Student: What surface does this antibody Fv cover on its target, a carrier domain-containing protein from Streptomyces?

Target: MDAEREARIAEVAVKARPLWAEHRDSGVLQEFLKEIGCDSVDAVMVTRQVVKCSLGEAQEMFLTAPCRATELAAHNALMDALERSQGAT

Starting binder: VH: DVQLVESGGGLVQPGGSRKLSCAASGFKFSDYEMHWVRQAPEKGLEWVAYIDDDGSNKYYADTVKGRFTISRDNPKNTLFLQMTSLRSEDTAMYYCARNRFIEGMLLNITDVWGAGTTVTVSS VL: DIQLTQSPASLAVSLGQRVTISCRASESRNRNIRDVVQWYQQKPGQPPKLLIYATSILESGVPARFSGSGSGTDFSLNIHPVEEDDIAMYFCQQIYGIRLTFGGGTKLEIK

Backbone model:
Amino acid sequence: MDAEREARIAEVAVKARPLWAEHRDSGVLQEFLKEIGCDSVDAVMVTRQVVKCSLGEAQEMFLTAPCRATELAAHNALMDALERSQGAT
Amino acid sequence: DVQLVESGGGLVQPGGSRKLSCAASGFKFSDYEMHWVRQAPEKGLEWVAYIDDDGSNKYYADTVKGRFTISRDNPKNTLFLQMTSLRSEDTAMYYCARNRFIEGMLLNITDVWGAGTTVTVSS
Amino acid sequence: DIQLTQSPASLAVSLGQRVTISCRASESRNRNIRDVVQWYQQKPGQPPKLLIYATSILESGVPARFSGSGSGTDFSLNIHPVEEDDIAMYFCQQIYGIRLTFGGGTKLEIK
Repeated sequence: MDAEREARIAEVAVKARPLWAEHRDSGVLQEFLKEIGCDSVDAVMVTRQVVKCSLGEAQEMFLTAPCRATELAAHNALMDALERSQGAT
Repeated sequence: DVQLVESGGGLVQPGGSRKLSCAASGFKFSDYEMHWVRQAPEKGLEWVAYIDDDGSNKYYADTVKGRFTISRDNPKNTLFLQMTSLRSEDTAMYYCARNRFIEGMLLNITDVWGAGTTVTVSS
Repeated sequence: DIQLTQSPASLAVSLGQRVTISCRASESRNRNIRDVVQWYQQKPGQPPKLLIYATSILESGVPARFSGSGSGTDFSLNIHPVEEDDIAMYFCQQIYGIRLTFGGGTKLEIK
């Protein structure tokens, strides 16, 4: 992870940490991250730092948040497409 | 080349203690989650412990909880497993392993393993 | 907790034959998120080596005679044609939250 992304994630984490401390709610956290324009990778990385969980847990929190339904559908479609590509060739 | 090298194994008495080390090279160690995984003789793989990139978050398998402590020294690129109250069922090859996050898939995988170090708890 | 059940536990085949190893998860991690599996090869006296990740994607340097497929809770590793270098244990694996979960392993031998 390059230094610019690392710095951006740290900056967003500072803003997100009070929300997590107050609410302890994945939905609230993910709505905030979406509202400020975090892409999927940044949102997962910030979630990991703020919640202090594994990357796998952060990925699950991100993908299952109600506000991220579009990203979940895209994720599942990508996994399906990758398997079809390997099988077809 | 990405490399993980375990050390510190050996023969130990039941109830004894041992500290394993895992030296990392070829990558920015401080960016990666790490695991210890063990394999008893002629057996499968059993997850032992997890530590996040900065060492603030640690988890253990129920079989070792309270007896084993995972830790890391990021400036020295080294992962540790402190084992205490060792039992015969802890006899195994111990591997350290690295997780790699694949951004395009939002997927965390275990991609690199060390060669392992053997801990034998004498009966 | 999720368990991964591999079958068969062992098999012996002739060079050039096709091998299929099954891995079945006891449950899905989250019904809405597509589950995937990793496959590892462990040659005698060596650590596990990643072969396939995300169910079907070959790790760099892995021969094309290895392939993976599956969805839901049922996954498979295919080897065709089998070569002598393929004598090994094979493990499927998932990451569930923090934990690494492994199948029981499949020992492949050549007749």

Tutor: A mostly helical one, with hydrophobic residues such as Val41, Leu55 and Met79 and acidic ones such as Asp80 and Glu83. Structures and binding outcomes here are all computed, not measured. HC and LC mark the binder's heavy and light chains, and unmarked residues are the target's. Numbering runs sequentially along each chain.

Student: Does changing HC Leu106 to Ile and LC Ile57 to Tyr compromise recognition?

Tutor: Yes, predicted recognition suffers. HC Ile106 keeps the backbone hydrogen bond to Gln59 but loses Phe62, while LC Tyr57 gives up Leu82. Either loss of hydrophobic contact could be responsible.

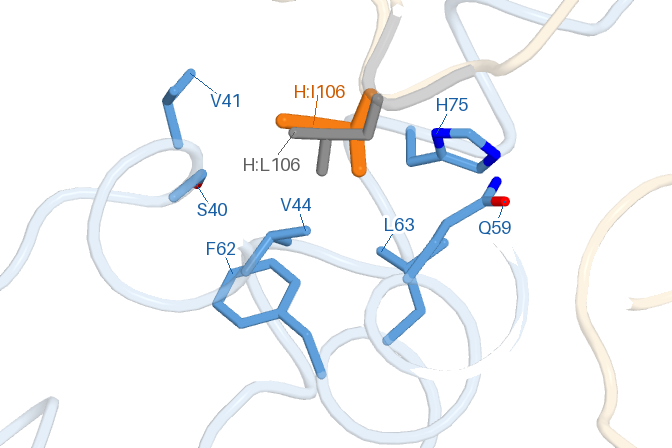
HC Leu106 to Ile, with the old side chain gray, the new one orange, and target residues including Gln59 and Phe62 blue. The close-ups each come from a single predicted structure, whose polar contacts are dashed; the description keeps to bonds found in a majority of the models.

Student: True or false: the mutant with HC Leu106 to His, LC Ile33 to Ser, LC Ser56 to Tyr and LC Ile98 to Asn binds less tightly than the reference, our best design so far.

Tutor: True; predicted binding is far weaker, with no reliable placement on the target. Three hydrophobic contact residues turn polar together, which may strip away too much packing.

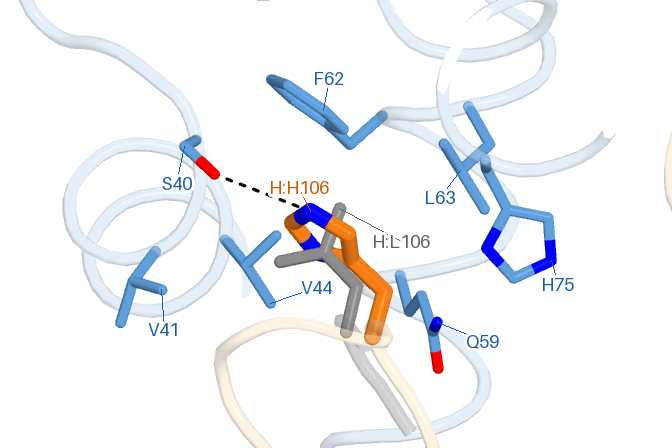
HC Leu106 to His, with target Val41, Gln59 and Phe62.

Student: What does changing HC Met105 to Leu and LC Ser56 to Ala do to affinity?

Tutor: It raises predicted affinity, making this the reference. HC Leu105 rests against Leu78 and Met79, where methionine met Met79 and Leu82. LC Ala56 loses serine's contacts with Glu83 and Gln86, and HC Glu103 gains a salt bridge to Arg5. Leucine may suit that hydrophobic helix face, though neither change is isolated.

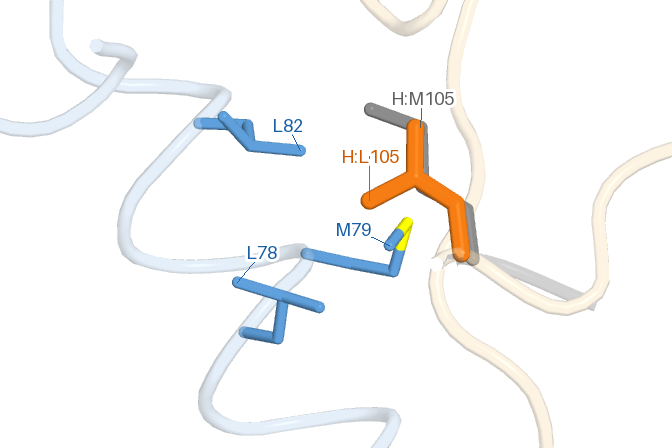
HC Met105 to Leu, beside target Leu78, Met79 and Leu82.

Student: Report the expected outcome of LC Arg34 to Asn with LC Val36 to Thr.

Tutor: Likely much impaired relative to the reference. LC Arg34 lies against Asn76 and Met79 and pairs with Asp80; the short, neutral asparagine holds none of them. LC Thr36 also loosens valine's contact with Met79.

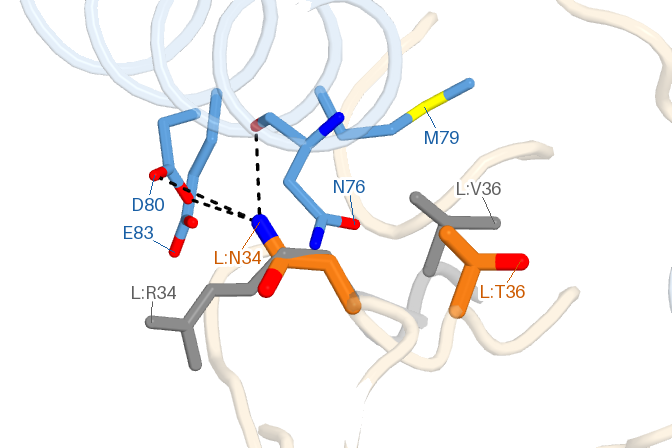
LC Arg34 to Asn and LC Val36 to Thr, with target Met79 and Asp80.

Student: Would LC Asn30 to Glu with LC Ile33 to Tyr make the binder better?

Tutor: Probably not; it looks far worse. LC Tyr33 loses Thr64 but reaches Leu72 and His75 and hydrogen-bonds to Gln59, so contacts alone don't explain it. LC Glu30 may be repelled by Glu60, which the asparagine grazed.

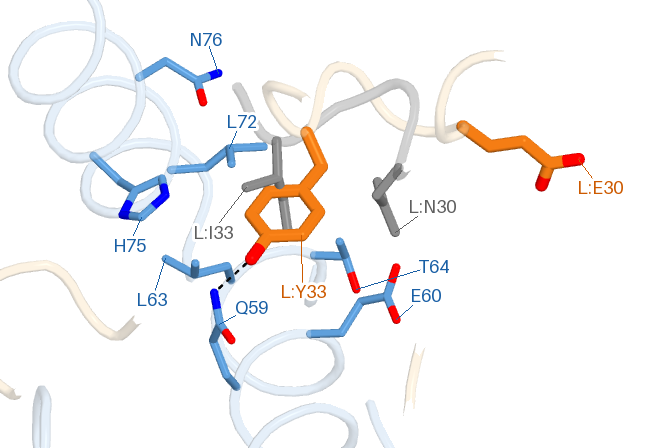
LC Ile33 to Tyr and LC Asn30 to Glu, with target Gln59, Glu60 and Thr64.

Student: Does changing LC Arg34 to Lys and LC Ile57 to Val compromise recognition?

Tutor: No, predicted recognition improves, and both carry forward. LC Lys34 forms salt bridges with Asp80 and Glu83, whereas the reference's arginine pairs only with Asp80. LC Val57 retains Leu82. The extra charge pairing may help, but the credit cannot be divided.

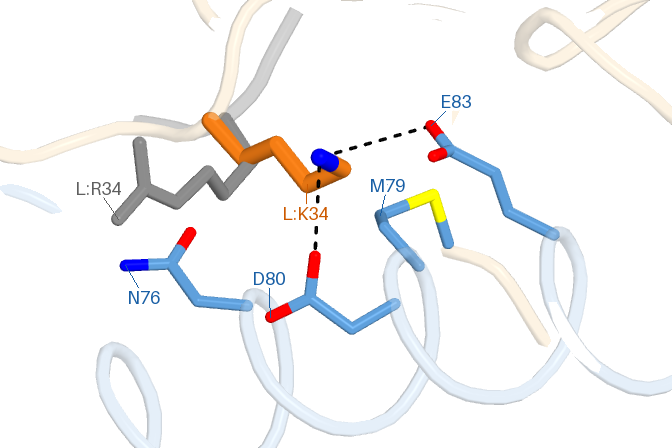
LC Arg34 to Lys, with target Asp80 and Glu83.

Student: True or false: combining HC Glu33 to Ile, HC Tyr50 to Thr, HC Glu103 to Met and LC Lys34 to His weakens binding.

Tutor: True, and the predicted loss is large. LC His34 replaces the salt bridges with a hydrogen bond to Asp80. HC Ile33 cannot hydrogen-bond to the Leu55 backbone as glutamate does, and HC Thr50 loses Ser54. HC Met103 adds contact with Met1, apparently too little compensation.

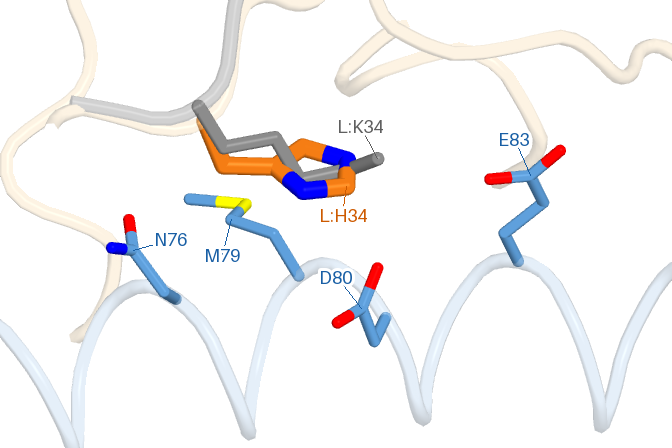
LC Lys34 to His, with target Asn76, Asp80 and Glu83.

Student: What does LC Asn32 to Gly with LC Lys34 to Arg do to affinity?

Tutor: Nothing meaningful; modelled affinity holds steady and the reference stays. LC Arg34 keeps both acidic partners here, suggesting either positive residue can serve. LC Gly32 preserves the hydrogen bond to Asn76, which uses the binder's backbone and needs no side chain.

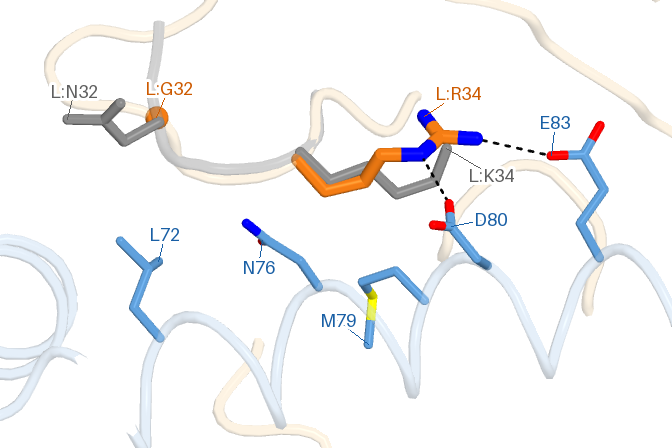
LC Lys34 to Arg and LC Asn32 to Gly, with target Asn76, Asp80 and Glu83.

Student: Give the expected outcome of HC Ser56 to Trp with LC Ala54 to Gln.

Tutor: Likely far below the reference. Both larger residues make closer contact, HC Trp56 with Lys52 and LC Gln54 with Met79 and Leu82. However, LC Val36 loses Met79 and LC Val57 loses Leu82, so the glutamine may be crowding out its neighbours.

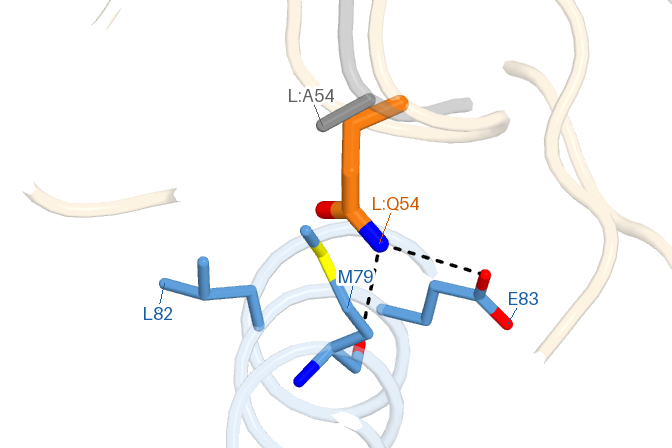
LC Ala54 to Gln, beside target Met79 and Leu82.

Student: Would HC Asn57 to Ser with LC Ala54 to Asp improve the binder?

Tutor: Probably not; it looks much worse. HC Ser57 preserves the hydrogen bond to the Lys52 backbone. LC Asp54 is the likelier cause, since it puts negative charge near Glu83, and LC Val36 again loses Met79.

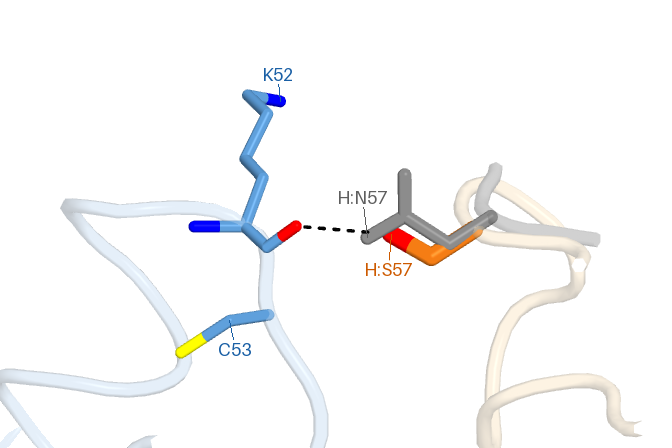
HC Asn57 to Ser, with target Lys52 and Cys53.

Student: Do HC Asp31 to Thr, HC Tyr50 to Arg, HC Leu105 to Glu and HC Leu106 to Tyr compromise recognition?

Tutor: Yes, severely in the prediction, which finds no dependable binding arrangement. The two leucines normally meet hydrophobic residues including Leu78 and Phe62. Charge and extra bulk may fit poorly there, though four changes obscure the cause.

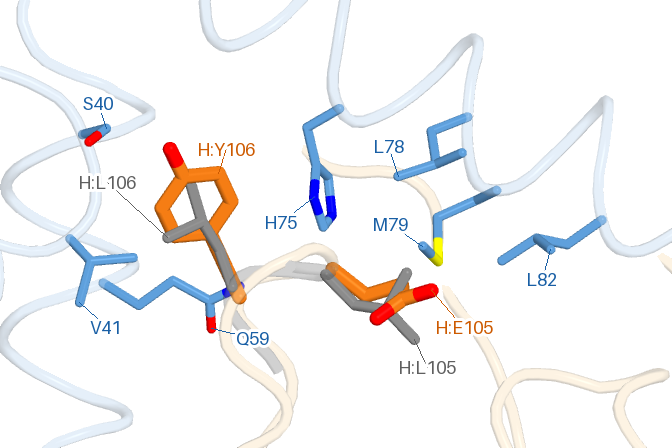
HC Leu106 to Tyr and HC Leu105 to Glu, with target Val41, Leu78 and Met79.

Student: True or false: the mutant with HC Asn57 to Ala, HC Leu105 to Tyr, HC Leu106 to Ser and HC Asn108 to Gln binds less tightly.

Tutor: True; it is expected to bind far less tightly. The complex is too uncertain to read contacts from, but replacing the same leucine pair again hints that it anchors the loop.

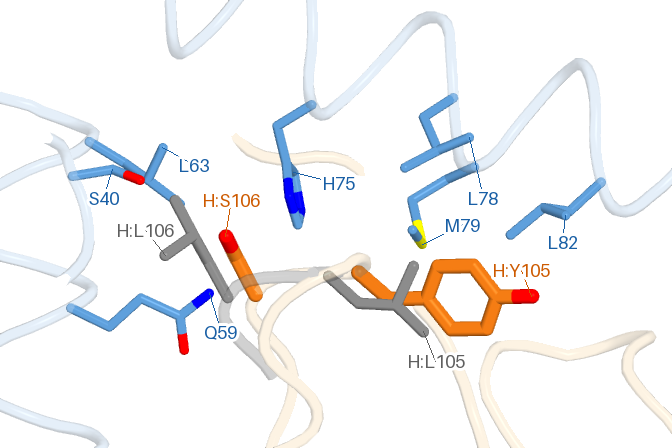
HC Leu105 to Tyr and HC Leu106 to Ser, with target Gln59, Leu78 and Met79.

Student: What does HC Phe101 to Met with LC Gly97 to Asn do to affinity?

Tutor: Predicted affinity is about the same, so neither is kept. HC Met101 retains Leu55 but trades Val44 and Met45 for Gln59. LC Asn97 exchanges a backbone hydrogen bond to Ser54 for contact with Gly56 and Glu57. Gains and losses may cancel.

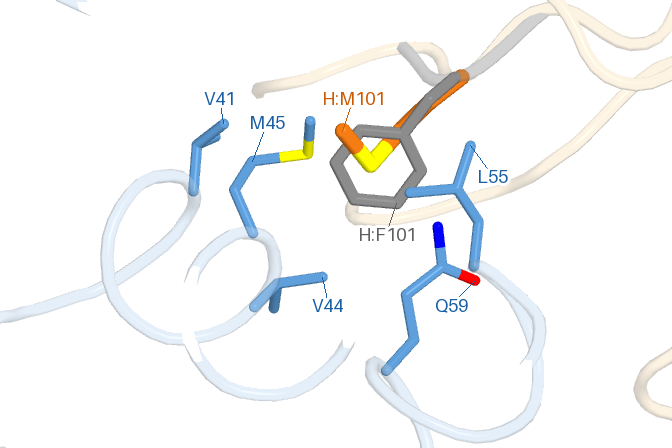
HC Phe101 to Met, with target Val44, Met45 and Leu55.

Student: Report the expected outcome of HC Asn57 to His, HC Asn108 to Gln, LC Gly97 to Leu and LC Ile98 to Gln.

Tutor: Likely improved, and this becomes the reference. HC His57 keeps the Lys52 backbone bond and adds Cys53, while HC Gln108 settles against Leu55 and hydrogen-bonds to Gln59. LC Leu97 lies along Glu57 and Glu60, and LC Gln98 moves from Glu57 to bond with the Gly56 backbone. Together they seem to cover this stretch more closely.

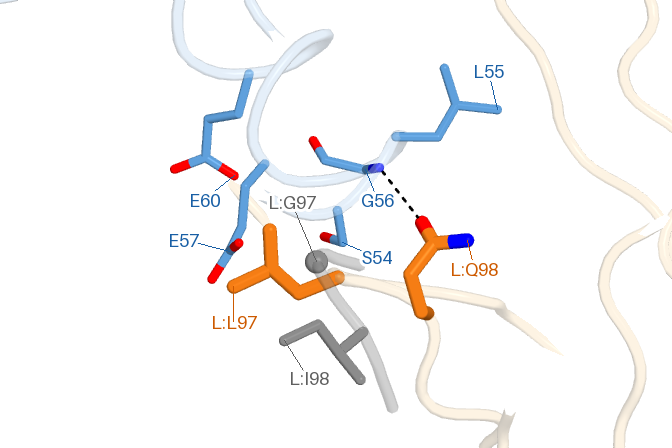
LC Gly97 to Leu and LC Ile98 to Gln, with target Gly56, Glu57 and Glu60.

Student: Would HC Leu107 to Tyr with LC Leu97 to Ala make it better?

Tutor: Probably not; it looks far worse. LC Ala97 only skims the surface that leucine covered. HC Tyr107 gains a hold on Met79 as HC Leu105 loses it, suggesting competition for space.

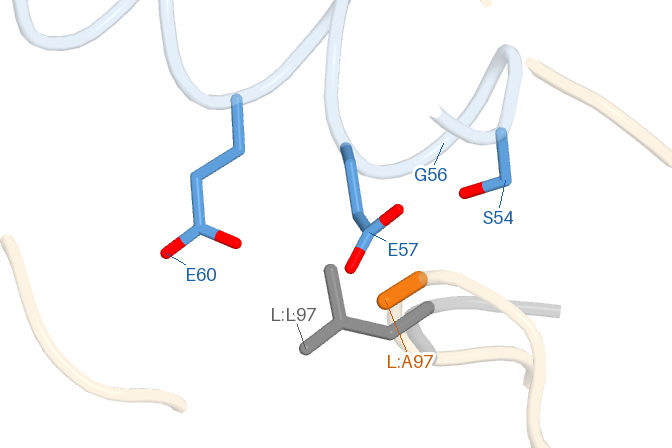
LC Leu97 to Ala, with target Glu57 and Glu60.

Student: Do HC Lys28 to Thr, HC Phe101 to Trp, HC Gly104 to Ser and LC Arg29 to Pro compromise recognition?

Tutor: No, computed recognition improves, and all four are kept. HC Trp101 retains Met45 and Leu55, adds Val41 and Val44, and hydrogen-bonds to Gln59, which phenylalanine's ring cannot do. The other three have little or no target contact but could shape the loops. HC Glu33 and HC Asp52 also gain salt bridges to Arg48.

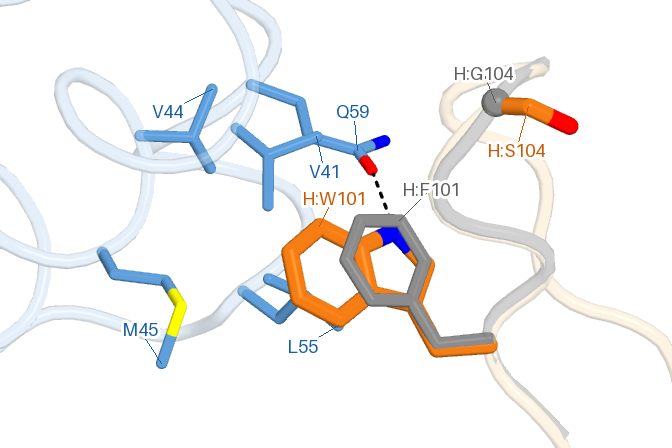
HC Phe101 to Trp and HC Gly104 to Ser, with target Val41, Val44 and Gln59.

Student: True or false: LC Lys34 to His with LC Leu97 to Phe weakens binding.

Tutor: True, predicted binding is weaker. LC His34 hydrogen-bonds to Asp80 and Glu83, probably a poor substitute for salt bridges. LC Phe97 keeps Glu57 and swaps Gly56 for Glu60, while neighbouring LC Gln98 loses its bond to Gly56.

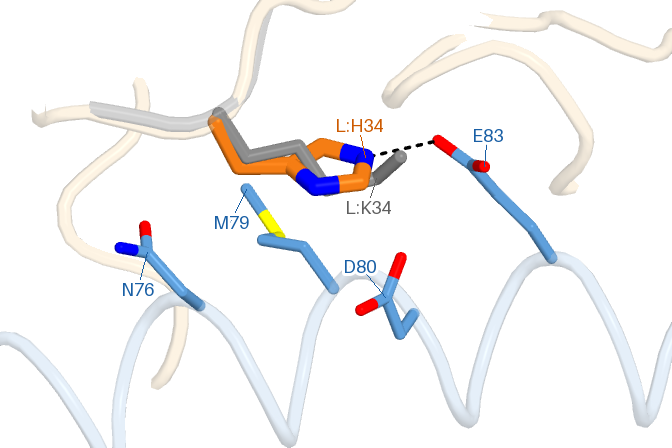
LC Lys34 to His, beside target Met79, Asp80 and Glu83.

Student: What does LC Lys34 to Tyr with LC Val57 to Phe do to affinity?

Tutor: It sharply lowers predicted affinity. LC Phe57 keeps Leu82 and adds Gln86, but LC Tyr34 leaves the acidic pair entirely and merely brushes Gly56 and Glu60. LC Asn32 loses Asn76 too, suggesting the loop is displaced.

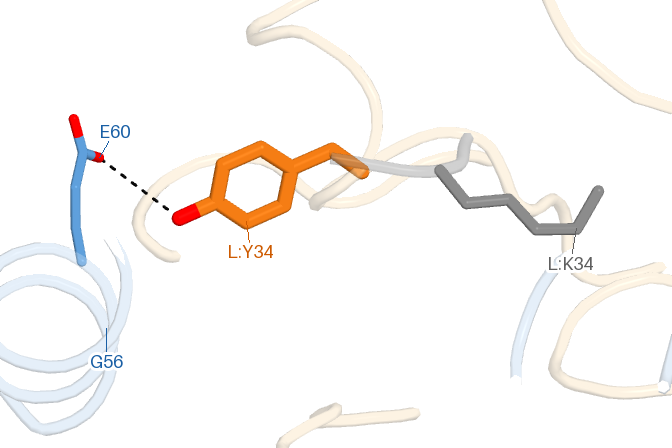
LC Lys34 to Tyr, with the old binder overlaid on the new pose near target Gly56 and Glu60.

Student: Which design is best overall?

Tutor: The mutant that introduces HC Trp101, with all the changes kept before it. Its interface is confidently modelled, and its predicted binding is far better than the start's.

Final binder: VH: DVQLVESGGGLVQPGGSRKLSCAASGFTFSDYEMHWVRQAPEKGLEWVAYIDDDGSHKYYADTVKGRFTISRDNPKNTLFLQMTSLRSEDTAMYYCARNRWIESLLLQITDVWGAGTTVTVSS VL: DIQLTQSPASLAVSLGQRVTISCRASESPNRNIKDVVQWYQQKPGQPPKLLIYATAVLESGVPARFSGSGSGTDFSLNIHPVEEDDIAMYFCQQIYLQRLTFGGGTKLEIK

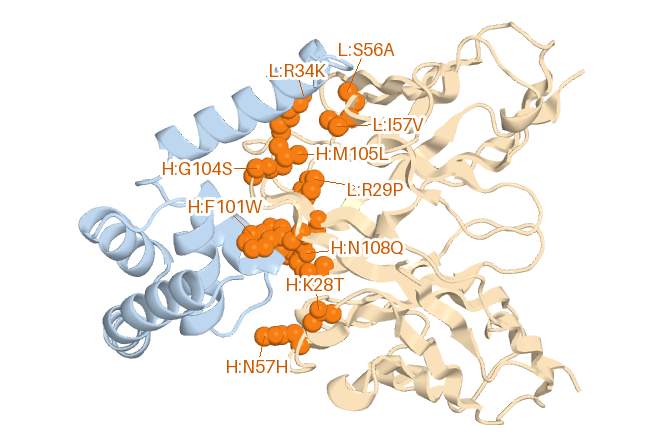
The final complex, with the target pale blue, the binder pale orange, and side chains that differ from the start as orange spheres.

Student: What does this target want from a binder?

Tutor: Since changes come in groups, single-position preferences are inferences. The predictions favor a hydrophobic heavy-chain core: a large aromatic, HC Trp101, against Val41, Val44, Met45 and Leu55; HC Leu105 against Leu78, Met79 and Leu82; and HC Leu106 against Phe62 and Leu63.

Around it, they favor lysine or arginine at LC 34 for Asp80 and Glu83, acidic heavy-chain residues facing Arg48 and Arg5, and LC Leu97 with LC Gln98 along Ser54 to Glu57. They favor keeping LC 54 small and LC 57 aliphatic, and avoiding neutral residues at LC 34, polar or aromatic replacements for the leucine pair, and new negative charge near Glu60 or Glu83.